# Nanobody substitutions at the surface of a halobacterial sugar metabolism cluster protein

The nanobody (VHH) described here covers one face of a helix, and the strand and loops beside it, on a sugar metabolism cluster protein from Halobacteria. This surface mixes aliphatic and aromatic side chains with small polar groups and some charge. All structures are computed models, and each effect on binding is a prediction drawn from them, not a measurement.

Target sequence: MAGPLELNRAVPGGRVEMFAILDASYPGGWFYRFQYYHPEDGEILRYDNAHDDDTLGNHHRHVADGEDTALAFQSLVAHVSLFFTEIARIIEETPHD

Starting nanobody: EVQLVESGGGVVQPGRSLRLSCAASGFLFSLNLIHWVRQAPGKGLEWIGNIIFEVPPEYNPSLKSLVTISRDDSTNTLYLQMNSLRAEDTAIYYCARSRGTGKNIQSLGSIASWGKGTLVTVSS

Predicted starting complex, target first:
Amino acid sequence: MAGPLELNRAVPGGRVEMFAILDASYPGGWFYRFQYYHPEDGEILRYDNAHDDDTLGNHHRHVADGEDTALAFQSLVAHVSLFFTEIARIIEETPHD
Amino acid sequence: EVQLVESGGGVVQPGRSLRLSCAASGFLFSLNLIHWVRQAPGKGLEWIGNIIFEVPPEYNPSLKSLVTISRDDSTNTLYLQMNSLRAEDTAIYYCARSRGTGKNIQSLGSIASWGKGTLVTVSS
Repeated sequence: MAGPLELNRAVPGGRVEMFAILDASYPGGWFYRFQYYHPEDGEILRYDNAHDDDTLGNHHRHVADGEDTALAFQSLVAHVSLFFTEIARIIEETPHD
Repeated sequence: EVQLVESGGGVVQPGRSLRLSCAASGFLFSLNLIHWVRQAPGKGLEWIGNIIFEVPPEYNPSLKSLVTISRDDSTNTLYLQMNSLRAEDTAIYYCARSRGTGKNIQSLGSIASWGKGTLVTVSS
């Protein structure tokens, strides 16, 4: 059984703020919000399931320079991994080899 | 440079416990999905489990009662605790960084980085 997640950490290009608590009443069995942001420039990427959306469904992806999209949920670990994979791609897309 | 360096392997008697370490550098340790994987002599790769951030680890169901994965973010070190070791646990043990969401060997084909491995020999 997974415990709650609540933290804020510095990462390349900004910070992450992450919250997750086990709650069977929420989609996927977790209430969660993962946010990547610049302190001065605001939110870059967010995953959450706080509100059901007629268009996006239960699990949402919000990106600063794009349209919100739906997410598939498999597990908390998989969802966290997907979130950080996207952050890594954002960071890597700044420098070209 | 991304580096993963396993240590703690060696010869151990059956029934004993052993803790392996994986020292990580060159990436944000706690923010990456990291796996323990092993390869016994003459066998394919076997996924042991994974960990990311402060989320409880996931384990291969066949090994769940024998292993515990943990980490120390202050030293960027991942641990694999193995208990009640058997001869069939003889293997090279690797830590591996994934950017995908895999929970098994097939999913590990998207692994970005591998360590060099540490050999564990369980011998009476």

Residues are numbered sequentially along each chain, without an antibody numbering scheme. Each step is made from, and compared with, the current lead, which is initially the starting nanobody.

## Step 1: F53→W

In CDR2, F53 rests against target L7, R9, M18 and F84. With tryptophan in its place, predicted binding is essentially unchanged, and the substitution is not kept. The indole meets target V11 instead of M18 and retains the other partners, so the larger ring seems only to trade one nonpolar contact for another.

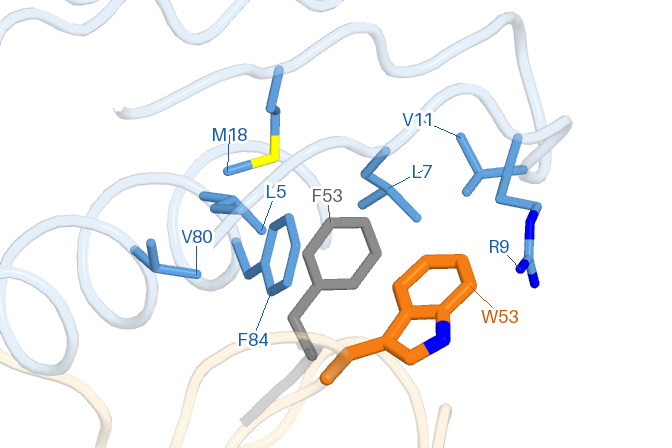
F53→W is shown with the old side chain in gray, the new one in orange, and target residues including L7, R9, V11, M18 and F84 in blue. Here and below, any dashes link polar atoms that lie close in one sampled model; a bond that most other predictions lack is treated as absent in the text.

## Step 2: I105→T

CDR3 residue I105, which has no consistent target contact, becomes threonine. Predicted affinity increases, making this variant the current lead. T105 lies against target V77 and A78, and binder N104 gains a backbone hydrogen bond to target Q74. The smaller, more polar side chain may let the loop settle against the start of the helix.

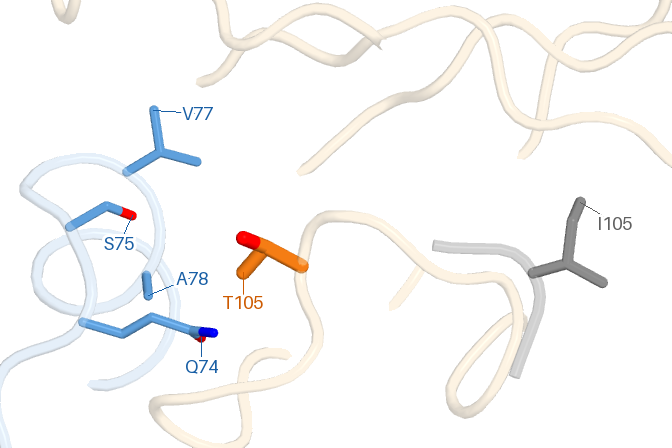
I105→T is shown near target Q74, S75, V77 and A78, with the old binder superimposed on the new pose.

## Step 3: N104→S

Serine replaces N104, the CDR3 residue with the backbone hydrogen bond to target Q74. Predicted binding stays about level, and N104 is retained. S104 only grazes target Q74, which suggests that the hydrogen bond contributes little by itself.

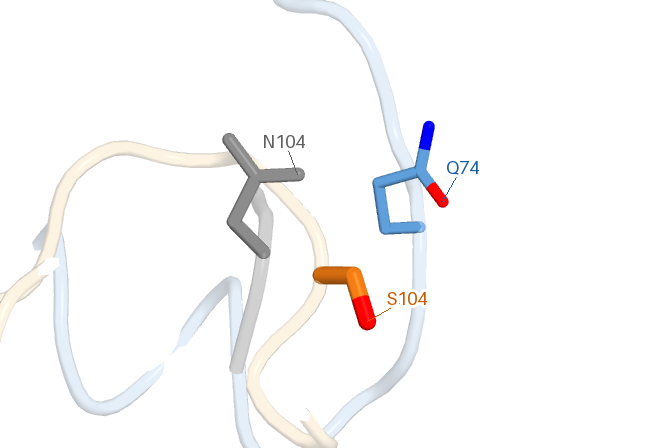
N104→S is shown beside target Q74.

## Step 4: V55→L

V55 in CDR2 contacts target L76, V77 and V80, a hydrophobic patch on the helix. Leucine improves predicted binding and is carried forward. L55 touches target V77 and V80, while binder E58 loses its hydrogen bond to target S75. The longer side chain may fill the patch more snugly, although the contacts alone do not explain the gain.

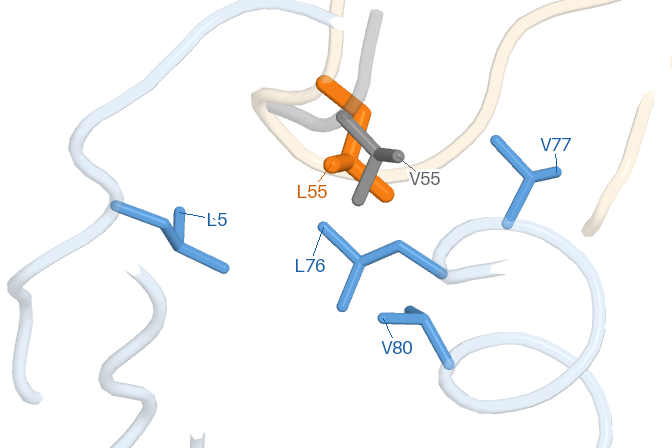
V55→L is shown with target L5, L76, V77 and V80.

## Step 5: L31→R

L31 in CDR1, which leans on target F84, is changed to arginine. Predicted affinity decreases sharply, and leucine stays. The variant cannot be placed reliably on the target, so its contacts are unknown. A likely cause is the cost of putting a long, charged side chain into the nonpolar surroundings of target F84.

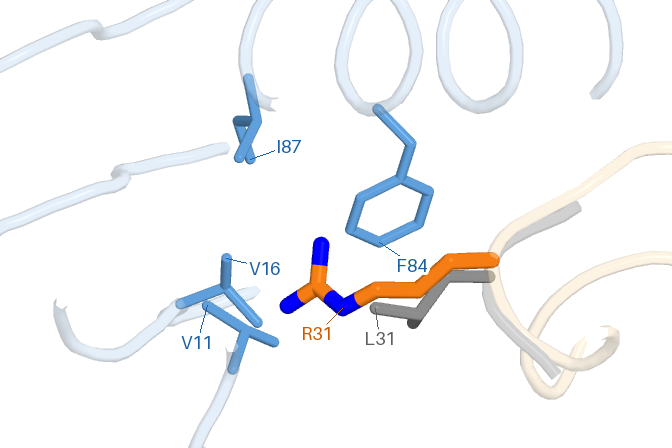
L31→R is shown near target V11, V16, F84 and I87, with the variant superimposed on the earlier design's pose.

## Step 6: I34→M

Methionine replaces I34, a CDR1 residue with no persistent target contact. Predicted binding is improved, and M34 joins the current lead. It also stays off the target, but binder L31 now reaches target P12, I87 and A88. This position usually faces the nanobody core, so the effect is plausibly indirect, through repacking that adjusts CDR1.

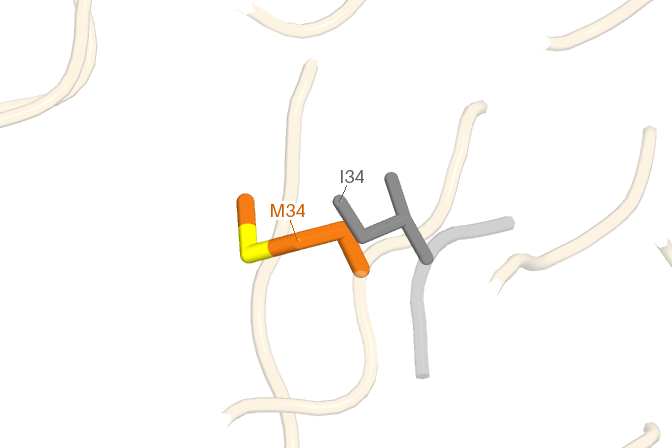
I34→M is shown with no target residue close enough to draw.

## Step 7: N104→S

The N104→S substitution recurs, now alongside L55 and M34, in a lead where N104 still makes its backbone hydrogen bond to target Q74. There is no appreciable change in predicted affinity, and the current lead stands. Serine again only brushes target Q74, supporting the view that this bond is dispensable.

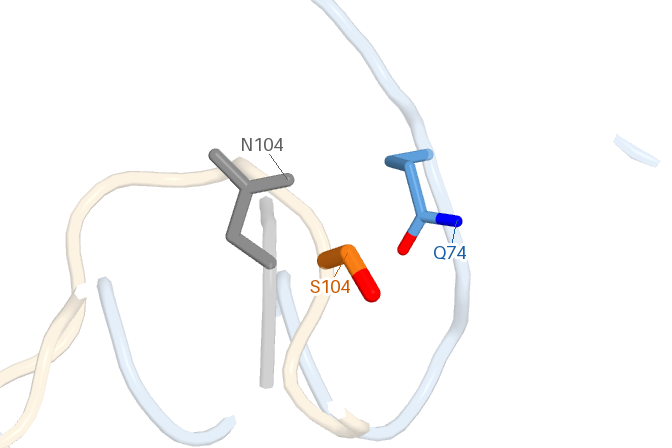
N104→S is shown next to target Q74.

## Step 8: F53→A/S98→D

In the current lead, F53 of CDR2 spreads across target L7, R9, V11, V16, M18 and F84, whereas S98 of CDR3 has no stable target partner. When they become alanine and aspartate, respectively, predicted affinity increases. Both substitutions are carried forward.

A53 retains only target F84, and D98 lightly touches target S81. Binder L33 gains target V77, binder L55 gains target L76, and framework residue D73 forms a salt bridge with target R9. In CDR1, L28 and L31 lose target P12, and L31 also loses target I87. Removing the ring may let the nanobody reseat on the helix and free target R9 to pair with D73, but neither substitution is tested alone, so the gain belongs to the pair.

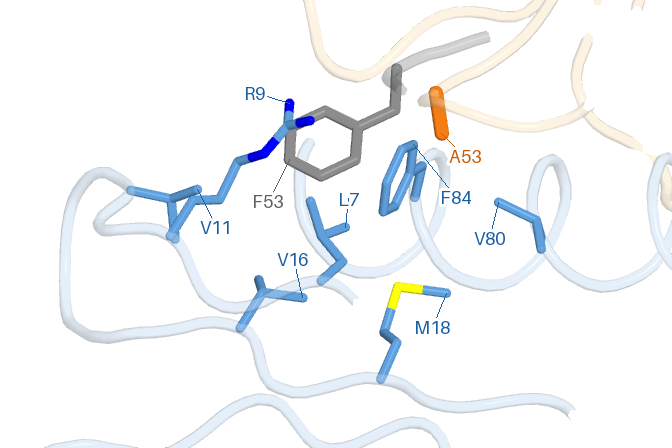
F53→A is shown among target L7, R9, V11, V16, M18, V80 and F84.

## Step 9: G100→S

G100 in CDR3 skims target S81, L82 and T85. With serine here, predicted binding is reduced, so glycine remains. The loss comes even though S100 sits against target S81 and T85 and hydrogen-bonds to both, while binder L31 gains target I87 and binder T105 gains target V77. These contacts do not account for the result. Glycine may allow a backbone shape that serine strains, or the new bonds may not repay the cost of stripping water from the hydroxyls.

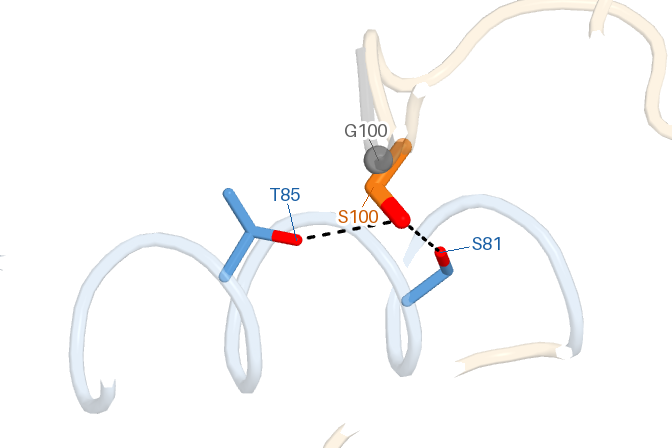
G100→S is shown with target S81 and T85.

## Step 10: L31→I/L55→V

Two binder leucines change together: L31, which contacts target F84 and A88, and L55, which contacts target L5, L76, V77 and V80. A large decrease in predicted affinity follows, and neither substitution is kept.

I31 holds target F84 but not A88, and binder L28 loses target I91. V55 keeps the same partners as leucine. A new salt bridge from binder E54 to target R9 and a restored hydrogen bond from binder E58 to target S75 do not compensate. Both replacements branch close to the backbone and may fit the helix less well than leucine. This agrees with step 4 for position 55, but each substitution's share of the loss is unresolved.

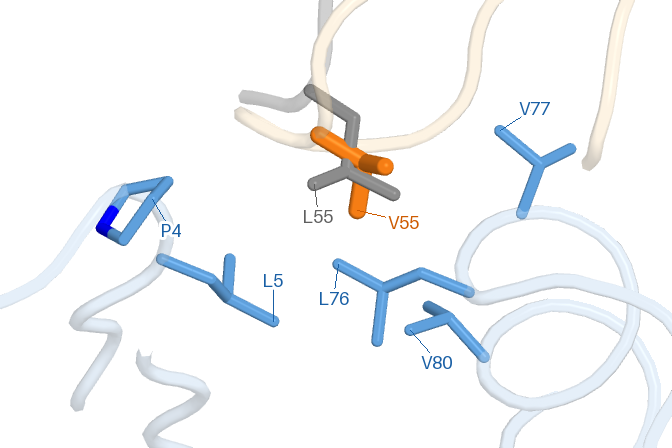
L55→V is shown with target P4, L5, L76, V77 and V80.

## Step 11: E58→S

E58 in CDR2, which lies along target V77, is shortened to serine. Predicted binding is effectively unchanged, and the current lead keeps glutamate. S58 makes only marginal contact with target V77, implying that neither the charge nor the length of this side chain matters much here.

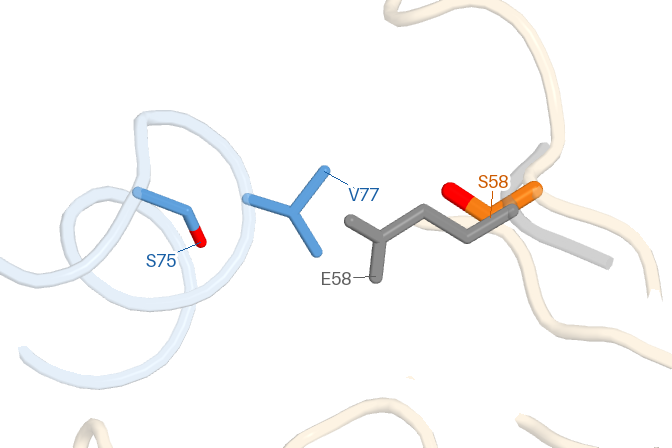
E58→S is shown near target S75 and V77.

## Step 12: P56→K

Lysine is substituted for P56, a CDR2 residue without a regular target contact in the current lead. Predicted affinity holds steady, and the substitution is not adopted. K56 finds no partner either, which probably explains why such a different side chain is tolerated.

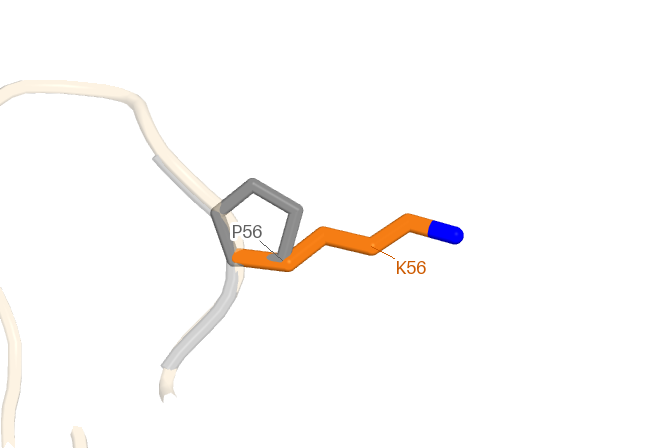
P56→K is shown with no target residue near enough to appear.

## Step 13: I52→Y

I52 in CDR2 sits on the middle of the helix face, touching target V77, V80, S81 and F84. On replacement with tyrosine, predicted binding is greatly reduced, so isoleucine is retained. Modelling gives no trustworthy arrangement for this complex. The rigid phenol ring is probably too large for the space and holds CDR2 away from the helix.

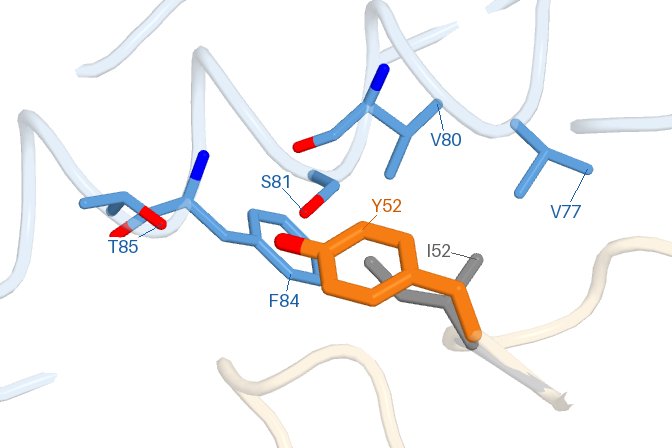
I52→Y is shown with target V77, V80, S81, F84 and T85, the variant being overlaid on the earlier design's pose.

## Step 14: K103→D

K103 in CDR3 makes glancing contact with target Q74 and A78. Reversing its charge leaves predicted binding about the same, and lysine stays. D103 has the same faint contacts, while binder T105 gains target V77 and binder N104 loses its backbone hydrogen bond to target Q74. Charge seems to matter little beside these uncharged target residues.

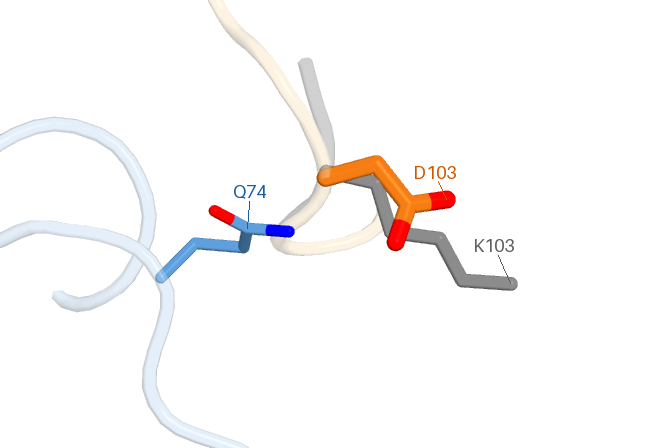
K103→D is shown beside target Q74.

## Step 15: K103→D/N104→D

Aspartate replaces both binder K103, at the fringe of target Q74 and A78, and binder N104, with its backbone hydrogen bond to target Q74. Predicted affinity shows no clear shift, and the pair is not carried forward. D103 grazes target Q74 and A78, D104 only brushes Q74, and binder T105 gains target V77. This part of CDR3 is probably exposed enough for both carboxylates to remain hydrated.

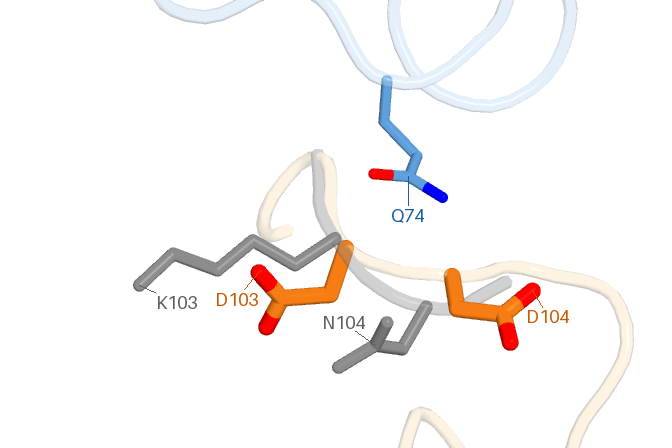
K103→D/N104→D is shown with target Q74.

## Step 16: S30→E/Q106→R

S30 in CDR1, just within reach of target R9 and F84, becomes glutamate, and Q106 in CDR3, with no lasting target contact, becomes arginine. Predicted binding is comparable to that of the current lead, which is retained. E30 lightly touches target A10, V11, P12 and F84, and R106 skims target S75. Binder L28, L31 and K103 gain contacts with target P12, I87 and Q74, respectively. These mostly peripheral additions may be too weak to matter, or the two substitutions may offset each other.

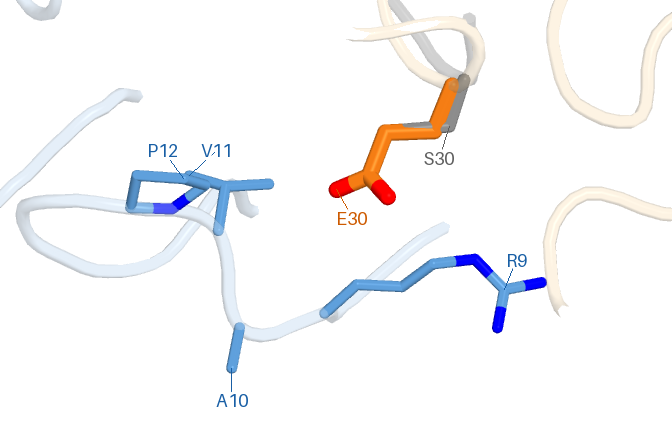
S30→E is shown near target R9, A10, V11 and P12.

## The lead with I34→M/F53→A/V55→L/S98→D/I105→T

The best design overall is the one formed in step 8. Its predicted binding is greatly improved over the start, and its interface is modelled with confidence.

Final nanobody: EVQLVESGGGVVQPGRSLRLSCAASGFLFSLNLMHWVRQAPGKGLEWIGNIIAELPPEYNPSLKSLVTISRDDSTNTLYLQMNSLRAEDTAIYYCARDRGTGKNTQSLGSIASWGKGTLVTVSS

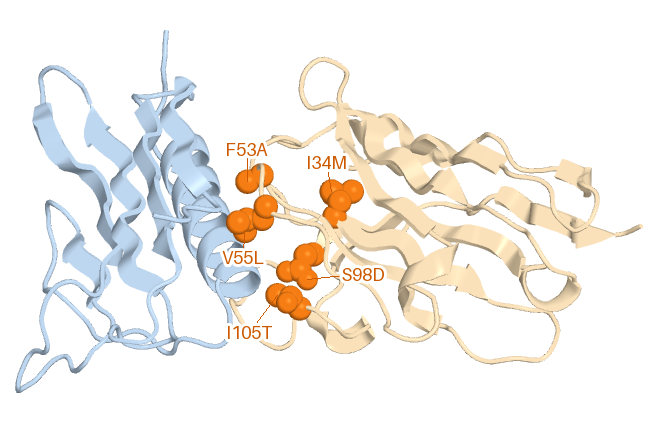
The whole final complex is shown with the target in pale blue, the binder in pale orange, and the side chains that differ from the start as orange spheres.

## What the predictions favor against this target

The predictions favor aliphatic side chains fitted to the target helix. Binder I52 occupies the center, on target V77, V80, S81 and F84, with binder L33 alongside. Binder L55 covers target L5, L76, V77 and V80, and binder L31 and L28 together cover target F84, A88 and I91. At the rim, binder D73 pairs with target R9, although that bridge is not tested directly.

Around this core, the models prefer threonine to isoleucine at binder position 105, methionine as indirect support at 34, glycine over serine at 100, and A53 together with D98. Binder positions 30, 56, 58, 103, 104 and 106 accept the substitutions tried, including changes of charge, without predicted benefit.

The changes to avoid in the binder are arginine at 31, a bulky ring such as tyrosine at 52, and the joint exchange of L31 and L55 for β-branched residues. Added hydrogen bonds and salt bridges do not by themselves raise predicted affinity, which appears to depend more on how well nonpolar side chains fit the helix.